Side-chain edits in a nanobody modelled against a bacterial NTF2 family protein

The target was a bacterial protein of the nuclear transport factor 2 (NTF2) family, possibly a single domain of it. The site combined a strand and loop segment from Phe34 to Tyr39, a helix bearing Arg51, Arg54 and Ile55, the loop residue Phe81, and a helical stretch including Met109, Leu110 and Val111.

Target sequence: MRIQVTSVVEKYIDAVRRNDPKNLPIHPEVIGVFPMNTYQGAVAFIEATERFARIVKHIEIIRLVVDGEHCVALLNIDTTFGTIPFAEHIHVVDGQIVSVRGYYDPRPMLVGQT

Starting nanobody sequence: EVQLVESGGGLVQPGGSLRLSCAASGYTEFIDINGWYRQAPGKGREFVAAISSGGRTAYADSVKGRFTISRDNSKNTVYLQMNSLRAEDTAVYYCAALSFGRKPKRYWGQGTQVTVSS

Predicted structure:
């Protein structure tokens, strides 16, 4: 279980790095909850992940914290808006991502560069 | 290119209300965030409010509880309802649109003047 959850989460992070999320093991009813948006269903989730991936320059994994089916990924994400400390709570059931919750300060993106 | 046109500014007494509108046209790309910014004379442009494509909102502390951002997707228009206006709200108000990409673009309107004066 811990190894399976970690493997899925690392695959998710790598897919963001490569902007290639279409082959992720995503439950059809996945829910994504982020400071500025909520996404329901695999189509909306994948499209949102593609748009986010376009602004990502680099992802540093600080730590993965696993508890059963749940992982919190502590990250520094280097974006076109600067480096953003990021925590993602990812829930994996039967090898599929069923939810992702992102925790970050969205204000750098709001104030941003012109 | 996205073009943004603000309207609804004017002169108002302290404690009064105004509703700003920002009409958008020229959609060649998905807009991830709409926002309002303001610039008082001699100061930098400051963030006021934002609304995401999914309808989530954020506000500067100085306007929380007094200002409300909203969007009517059928009209491609973003609004800023400004209540309980104060002299320090006097500024040129700009709407903005942000699109994510490898080179994210922020589009600006030309601004509308809001003056709060006794």
């Amino acid at each position: 279980m811990r190894i399976q959850v970690t493997s899925v989460v690392e695959k998710y992070i790598d897919a963001v790095r490569r902007n290639d999320p279409k082959n992720l093991p995503i439950h059809p009813e996945v829910i994504g909850v982020f400071p500025m948006n909520t996404y329901q269903g695999a189509v909306a989730f994948i499209e949102a992940t593609e748009r986010f991936a376009r602004i990502v320059k680099h992802i540093e994994i600080i730590r993965l914290v696993v508890d059963g089916e749940h992982c919190v990924a502590l990250l520094n994400i280097d974006t076109t808006f600067g480096t953003i400390p990021f925590a993602e709570h990812i829930h994996v059931v039967d090898g599929q991502i069923v939810s992702v919750r992102g925790y970050y300060d969205p204000r750098p993106m709001l104030v941003g560069q012109t | 290119e996205v073009q943004l046109v603000e309207s609804g500014g004017g002169l108002v007494q302290p404690g009064g209300s105004l509703r700003l509108s920002c009409a958008a046209s020229g959609y060649t790309e998905f807009i991830d965030i709409n926002g309002w910014y303001r610039q008082a004379p001699g100061k930098g442009r400051e963030f006021v409010a934002a609304i995401s494509s999914g309808g989530r909102t954020a506000y500067a502390d100085s306007v929380k509880g007094r200002f409300t951002i909203s969007r009517d997707n059928s009209k491609n228009t973003v609004y800023l309802q400004m209540n309980s206006l104060r002299a320090e709200d006097t500024a040129v108000y700009y709407c903005a649109a942000l699109s994510f990409g490898r080179k994210p673009k922020r589009y600006w309107g030309q601004g509308t003047q809001v003056t709060v004066s006794s």

All structures and binding effects were computational predictions, and none was measured experimentally. Residues are numbered sequentially along each chain, without an antibody numbering scheme.

In the starting model, the nanobody's first binding loop, CDR1, met target Arg51 and Leu110, while CDR2 lay along target Met36 to Thr38. CDR3 covered target Ile55, Phe81 and Met109, and framework residues also reached target Leu110. Each variant was built from and compared with the reference, meaning the best design so far, initially the starting nanobody. All edits were in the nanobody.

Ser52 to Trp in CDR2, combined with Gly101 to Trp in CDR3, scored below the reference. Ser52 had rested against target Met36 and hydrogen-bonded to its backbone and to target Asn37, while Gly101 only grazed target Arg54. The variant could not be placed reliably. Tryptophan lacks serine's hydroxyl and may have crowded either position.

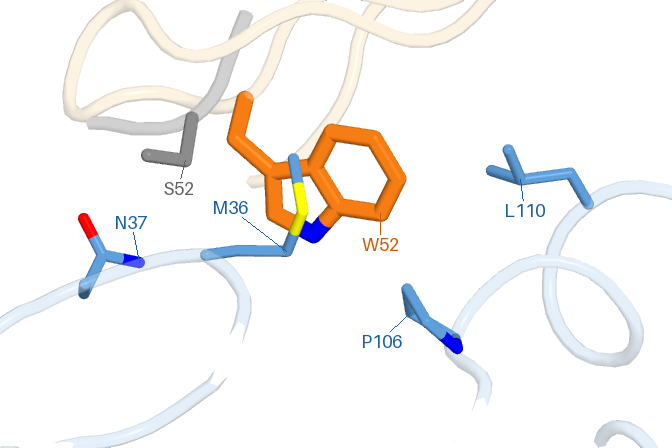
Ser52 to Trp near target Met36, Asn37 and Leu110, with the old side chain gray, the new one orange and target residues blue. In every panel, a dashed line is a polar contact in that particular model; the text follows the consensus of the predictions, so the two can differ.

Phe30 to Tyr in CDR1 and Leu98 to Phe in CDR3 were together predicted to be tolerated, with little net change. Tyr30 lay against target Arg51 as Phe30 had, but Phe98 lost leucine's steady contact with target Phe81. Nanobody Tyr37 moved its backbone-directed hydrogen bond from target Leu110 to Val111, and other gains and losses may have balanced out. The edits were not kept.

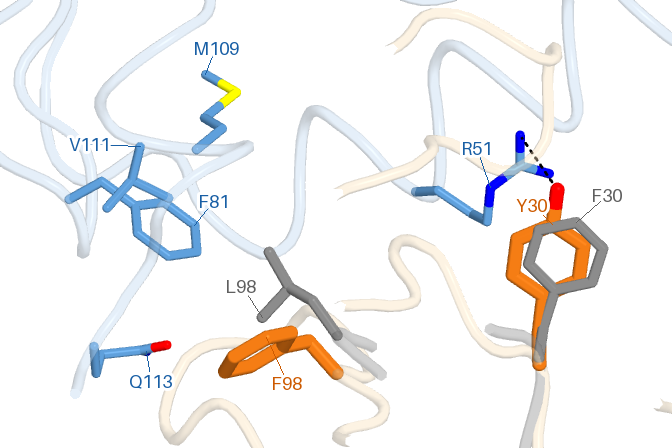
Leu98 to Phe and Phe30 to Tyr, with target Arg51, Phe81 and Met109.

A variant with Ile33 to Leu in CDR1, plus Ser53 to Asp and Gly54 to Gln in CDR2, came out ahead in the prediction. Leu33 kept isoleucine's contact with target Leu110 and also reached target Met36. Asp53 hydrogen-bonded to target Asn37, which serine had only brushed. Gly54 had bonded to that asparagine through its backbone, whereas Gln54 lay against it and hydrogen-bonded both to it and to the backbone of target Thr38. Nanobody Ser52 lost its own bond to Asn37. Longer polar side chains plausibly suited this strand, although no edit could be credited alone. The variant became the reference.

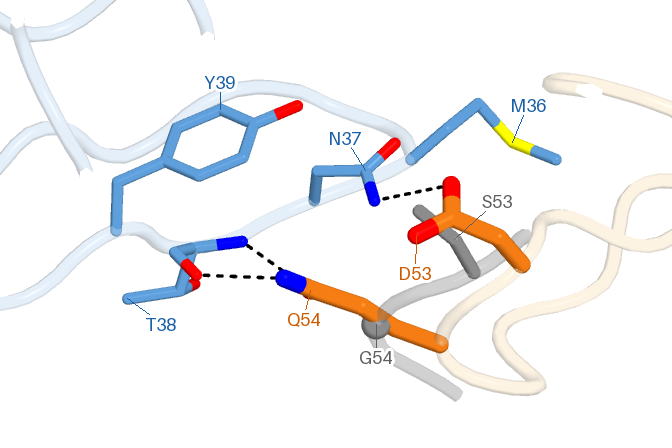
Gly54 to Gln and Ser53 to Asp beside target Met36, Asn37, Thr38 and Tyr39.

Gln54 to His in CDR2 with Pro104 to Asp in CDR3 was predicted to be highly damaging, and the binding orientation became uncertain. A rigid imidazole may not have reproduced glutamine's bonds to target Asn37 and Thr38. Aspartate also put a charge where proline had offered a nonpolar surface to target Ile55.

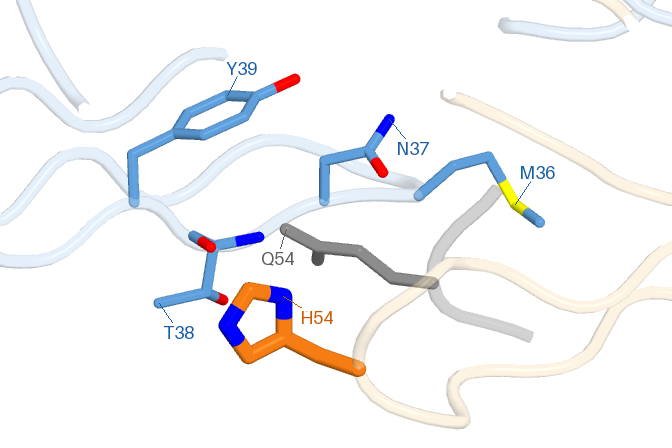
Gln54 to His beside target Met36, Asn37 and Thr38.

The CDR3 edits Leu98 to Pro and Phe100 to Pro scored far below the reference. Leu98 had touched target Phe81 and Leu110, and Phe100 had rested against target Arg51, Ile55 and Phe81. No dependable complex emerged. Proline has less reach and restricts the backbone, so the pair probably removed hydrophobic contact and distorted the loop.

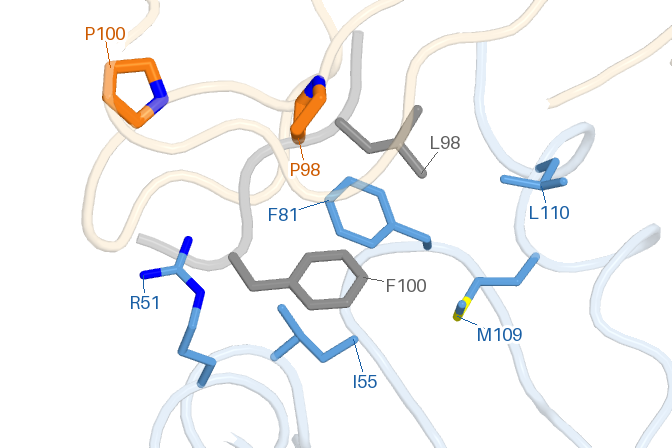
Phe100 to Pro and Leu98 to Pro, laid onto the earlier design's pose, with target Arg51, Ile55, Phe81 and Leu110.

With Asp53 to Leu in CDR2 and Gly101 to Tyr in CDR3, the nanobody was predicted to bind much worse, and its placement was unresolved. Leucine's side chain could not replace aspartate's hydrogen bond to target Asn37. Gly101 had lain at the edge of target Arg51 and Arg54, where a large ring, like the earlier tryptophan, may have fitted poorly.

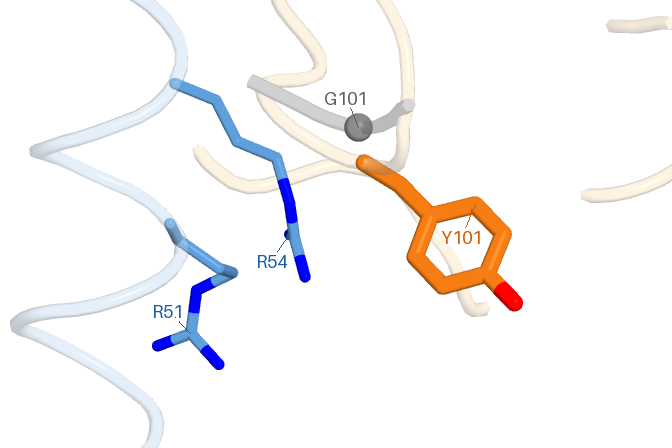
Gly101 to Tyr near target Arg51 and Arg54.

Phe30 to Gly in CDR1, paired with Arg106 to Thr in CDR3, came out behind in the prediction. Gly30 formed a backbone hydrogen bond to target Arg51 but had no ring to lay against it. Arg106 had touched target Phe81 and bonded to the backbone of target Met109 and Val111, whereas the shorter threonine made no lasting contact. Nanobody Gln54 also lost its bond to target Asn37. The new bond apparently did not offset these losses.

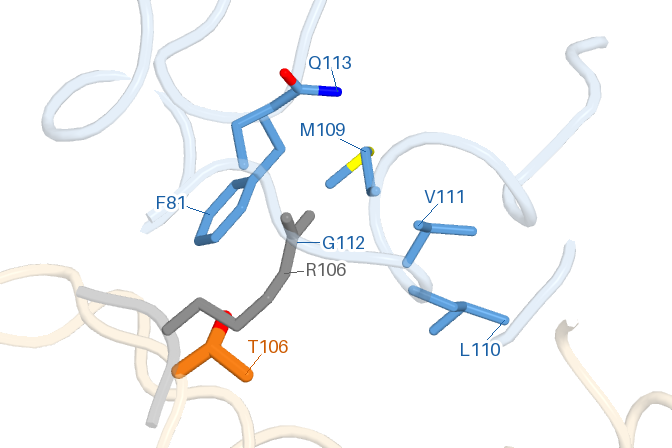
Arg106 to Thr near target Phe81, Met109 and Val111.

Ser52 to Pro in CDR2 and Pro104 to Thr in CDR3 together scored well below the reference and left the interface undefined. Proline could not donate a hydrogen bond to the backbone of target Met36 as serine could. At position 104, threonine removed the ring that had met target Ile55 and may have stiffened CDR3.

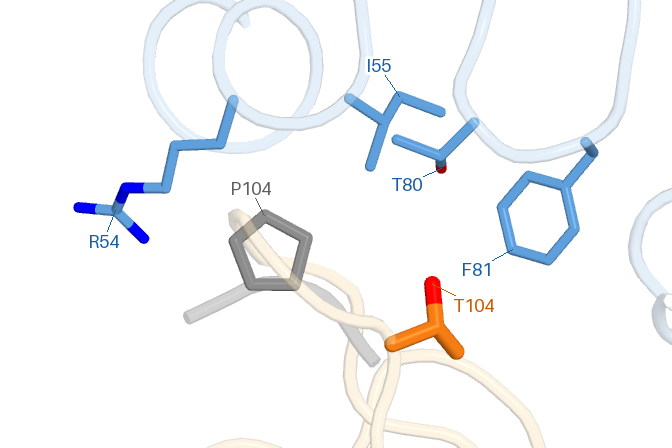
Pro104 to Thr near target Arg54, Ile55 and Phe81.

Combining Asp53 to His in CDR2 with Pro104 to Asn in CDR3 was predicted to be severely damaging, with no convincing bound arrangement. Histidine may have lacked the geometry for aspartate's bond to target Asn37, and asparagine was a polar partner for target Ile55. Asp, Thr and Asn at position 104 all suggested a preference for proline, but each had been accompanied by another edit.

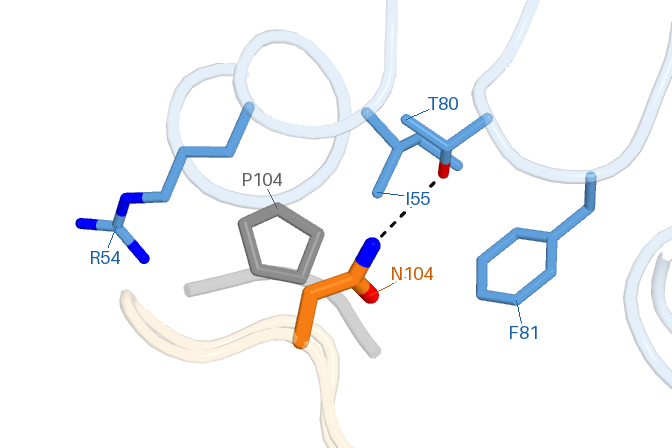
Pro104 to Asn near target Arg54, Ile55 and Phe81.

Thr57 to Val in CDR2 with Leu98 to Phe in CDR3 came out far behind, and the prediction did not settle on a binding mode. Thr57 had only skimmed target Met36, while Leu98 had contacted target Phe81 and Leu110. Phe98 had been tolerated earlier in a different sequence, so the contacts did not explain so large a drop.

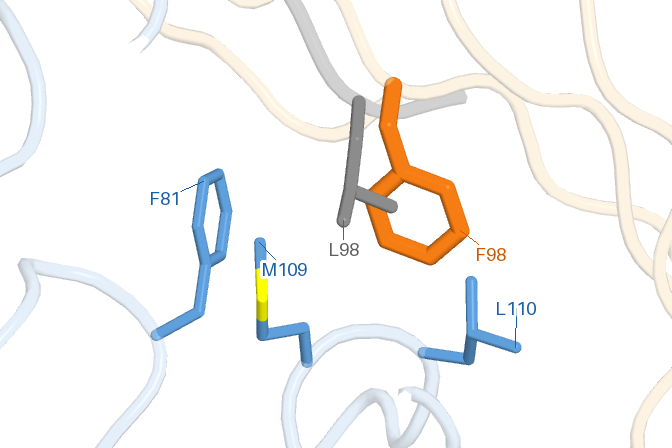
Leu98 to Phe near target Phe81, Met109 and Leu110.

The variant carrying Phe100 to Tyr and Arg102 to Leu, both in CDR3, was predicted to bind far worse and could not be positioned with confidence. Tyrosine's hydroxyl may have been unwelcome where phenylalanine had met target Arg51, Ile55 and Phe81. Arg102 had no persistent target contact, though replacing it could have affected the loop itself.

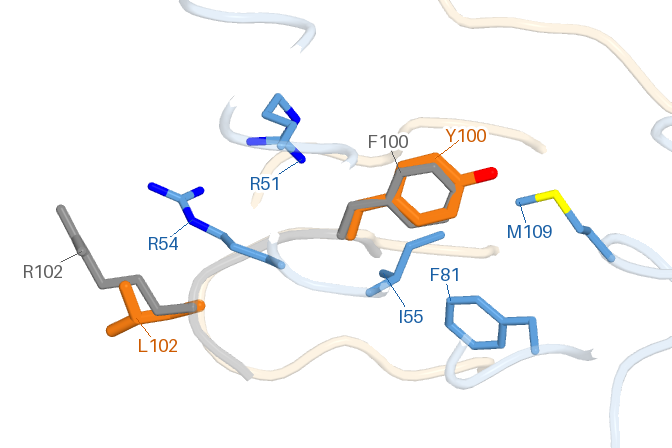
Phe100 to Tyr and Arg102 to Leu, with target Arg51, Ile55 and Phe81.

Arg102 to Gln and Arg106 to Asp in CDR3 scored below the reference, without a well-defined complex. Only Arg106 had engaged the target steadily. Aspartate is short and cannot donate hydrogen bonds to backbone carbonyls, so it was probably a poor substitute beside target Met109 and Val111.

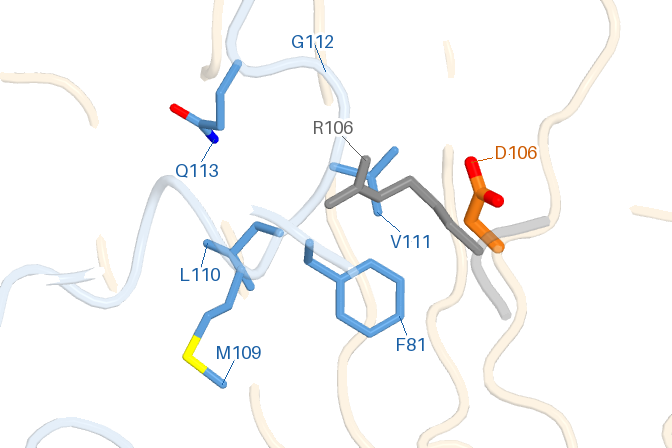
Arg106 to Asp near target Phe81, Met109 and Val111.

Gln54 to Tyr and Thr57 to Tyr in CDR2, together with Arg106 to Glu in CDR3, came out far behind in the prediction. The model gave no trustworthy interface. Tyrosine replaced the amide that had bonded to target Asn37 and Thr38, and another added bulk near target Met36. Glutamate, like aspartate, lacked arginine's donor groups. Any of these changes could have contributed.

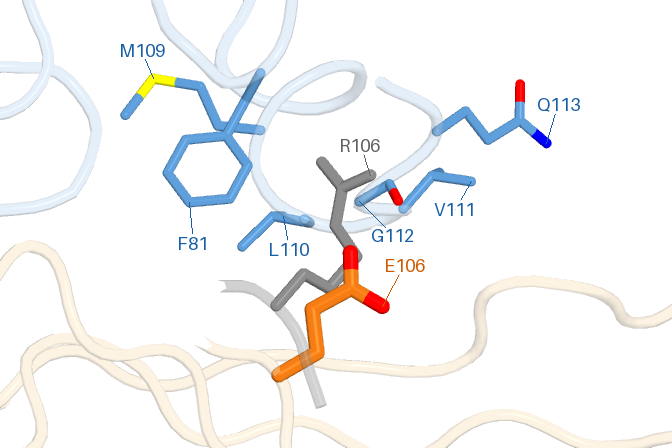
Arg106 to Glu near target Phe81, Met109 and Val111.

Asp32 to Gly in CDR1, with Leu98 to Gln and Ser99 to Gln in CDR3, was predicted to be strongly damaging and left the docking uncertain. Glycine removed the carboxylate that had formed a salt bridge with target Arg51. Gln98 placed a polar group where leucine had met target Phe81 and Leu110. Ser99 had been only marginally in contact with that phenylalanine, making the first two edits the likelier causes.

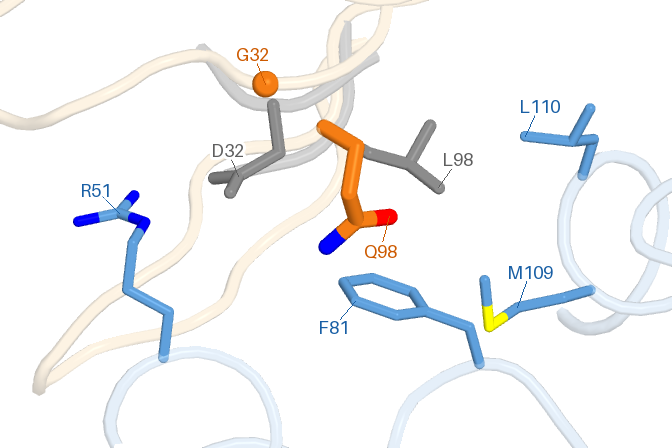
Leu98 to Gln and Asp32 to Gly, laid onto the earlier design's pose, with target Arg51, Phe81 and Leu110.

Phe100 to Ile and Gly101 to Asp in CDR3 scored above the reference. Ile100 retained phenylalanine's contacts with target Arg51, Ile55 and Phe81, so a ring appeared unnecessary. Asp101 formed a salt bridge with target Arg51, which glycine had scarcely touched. Nanobody Ala96 and Leu98 gained contacts with target Leu110 and Met109, respectively, while nanobody Tyr37 lost its hold on target Leu110. Both edits entered the new reference, their separate effects unknown.

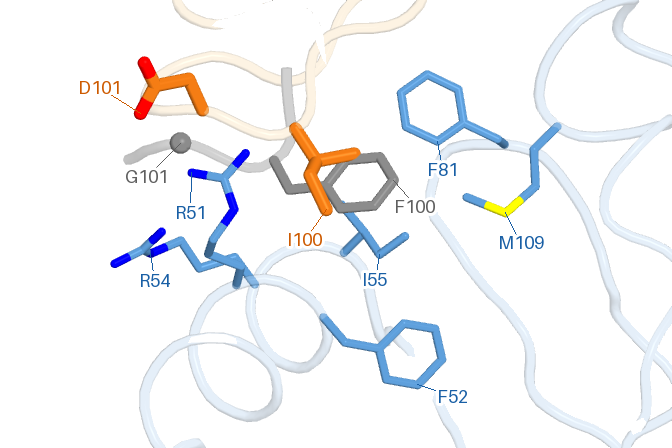
Phe100 to Ile and Gly101 to Asp, with target Arg51, Arg54, Ile55 and Phe81.

Ile100 to Leu and Asp101 to Gly in CDR3 were together predicted to be advantageous. Leu100 kept the contacts with target Arg51 and Ile55, exchanged target Phe81 for Met109, and bonded through its backbone to target Arg54. Restoring glycine removed the salt bridge at position 101, which was therefore dispensable here. The variant became the reference. It differed from the earlier Phe100 reference only at position 100, isolating a predicted preference for leucine over phenylalanine, perhaps because the flexible side chain seated the loop better.

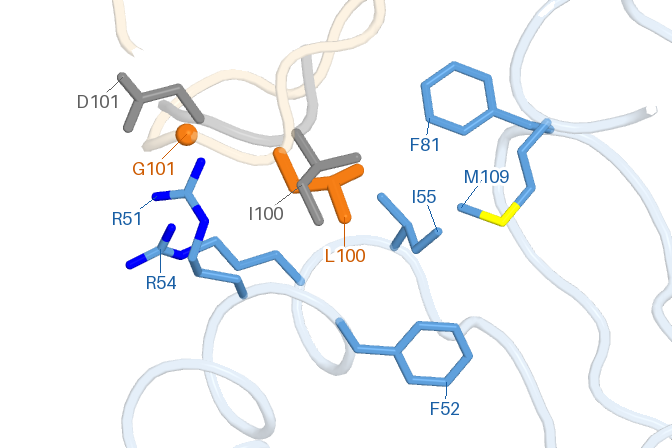
Ile100 to Leu and Asp101 to Gly, with target Arg51, Arg54, Ile55 and Met109.

Asn34 to Lys in CDR1, Thr57 to Val in CDR2 and Leu100 to Gly in CDR3 were jointly predicted to bind much worse, with no reliable placement. Glycine removed the side chain that had met target Arg51, Ile55 and Met109, a plausible cause. However, lysine added a charge near target Leu110, which Asn34 had just grazed, and Val57, near target Met36, had already appeared in a poorly scoring variant.

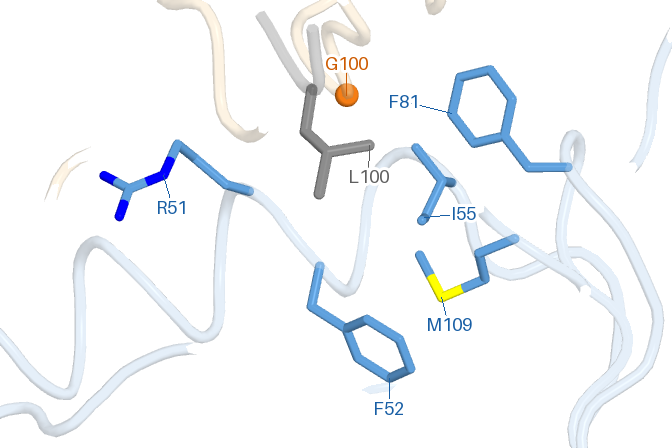
Leu100 to Gly near target Arg51, Ile55 and Met109.

The best design overall carried Ile33 to Leu, Ser53 to Asp, Gly54 to Gln and Phe100 to Leu. It scored far above the starting nanobody, and its interface was predicted with confidence.

Final nanobody sequence: EVQLVESGGGLVQPGGSLRLSCAASGYTEFIDLNGWYRQAPGKGREFVAAISDQGRTAYADSVKGRFTISRDNSKNTVYLQMNSLRAEDTAVYYCAALSLGRKPKRYWGQGTQVTVSS

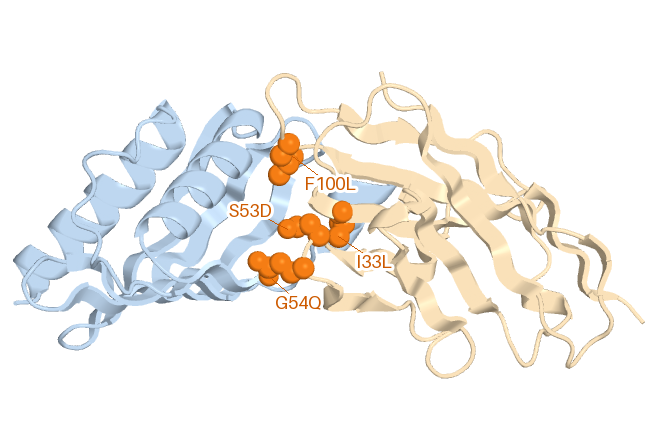
The final complex, with the target pale blue, the nanobody pale orange and side chains that differ from the start as orange spheres.

For this target, the predictions favored nonpolar side chains over the hydrophobic surface. Nanobody Leu100, Leu98 and Pro104 together covered target Ile55, Phe81 and Met109, while nanobody Leu33 bridged target Met36 and Leu110. Framework Tyr37 and Phe47 lay against target Val111. Along target Met36 to Thr38, the favored partners were hydrogen-bonding groups in CDR2: a small Ser52, with Asp53, Gln54 and the unedited Arg56. Target Arg51 was matched by the nanobody's aromatic Phe30 and acidic Asp32. Nanobody Arg106, which ended up against target Phe81 and Leu110, appeared to need its length and possibly its positive charge.

The predictions argued against proline, glycine or tyrosine at nanobody position 100, proline or glutamine at 98, polar residues at 104, and short or acidic residues at 106. They also disfavored large rings at 101 and the replacements tried for Asp32, Ser52, Asp53, Gln54 and Thr57. Because these edits were always made in combination, each caution remained an inference.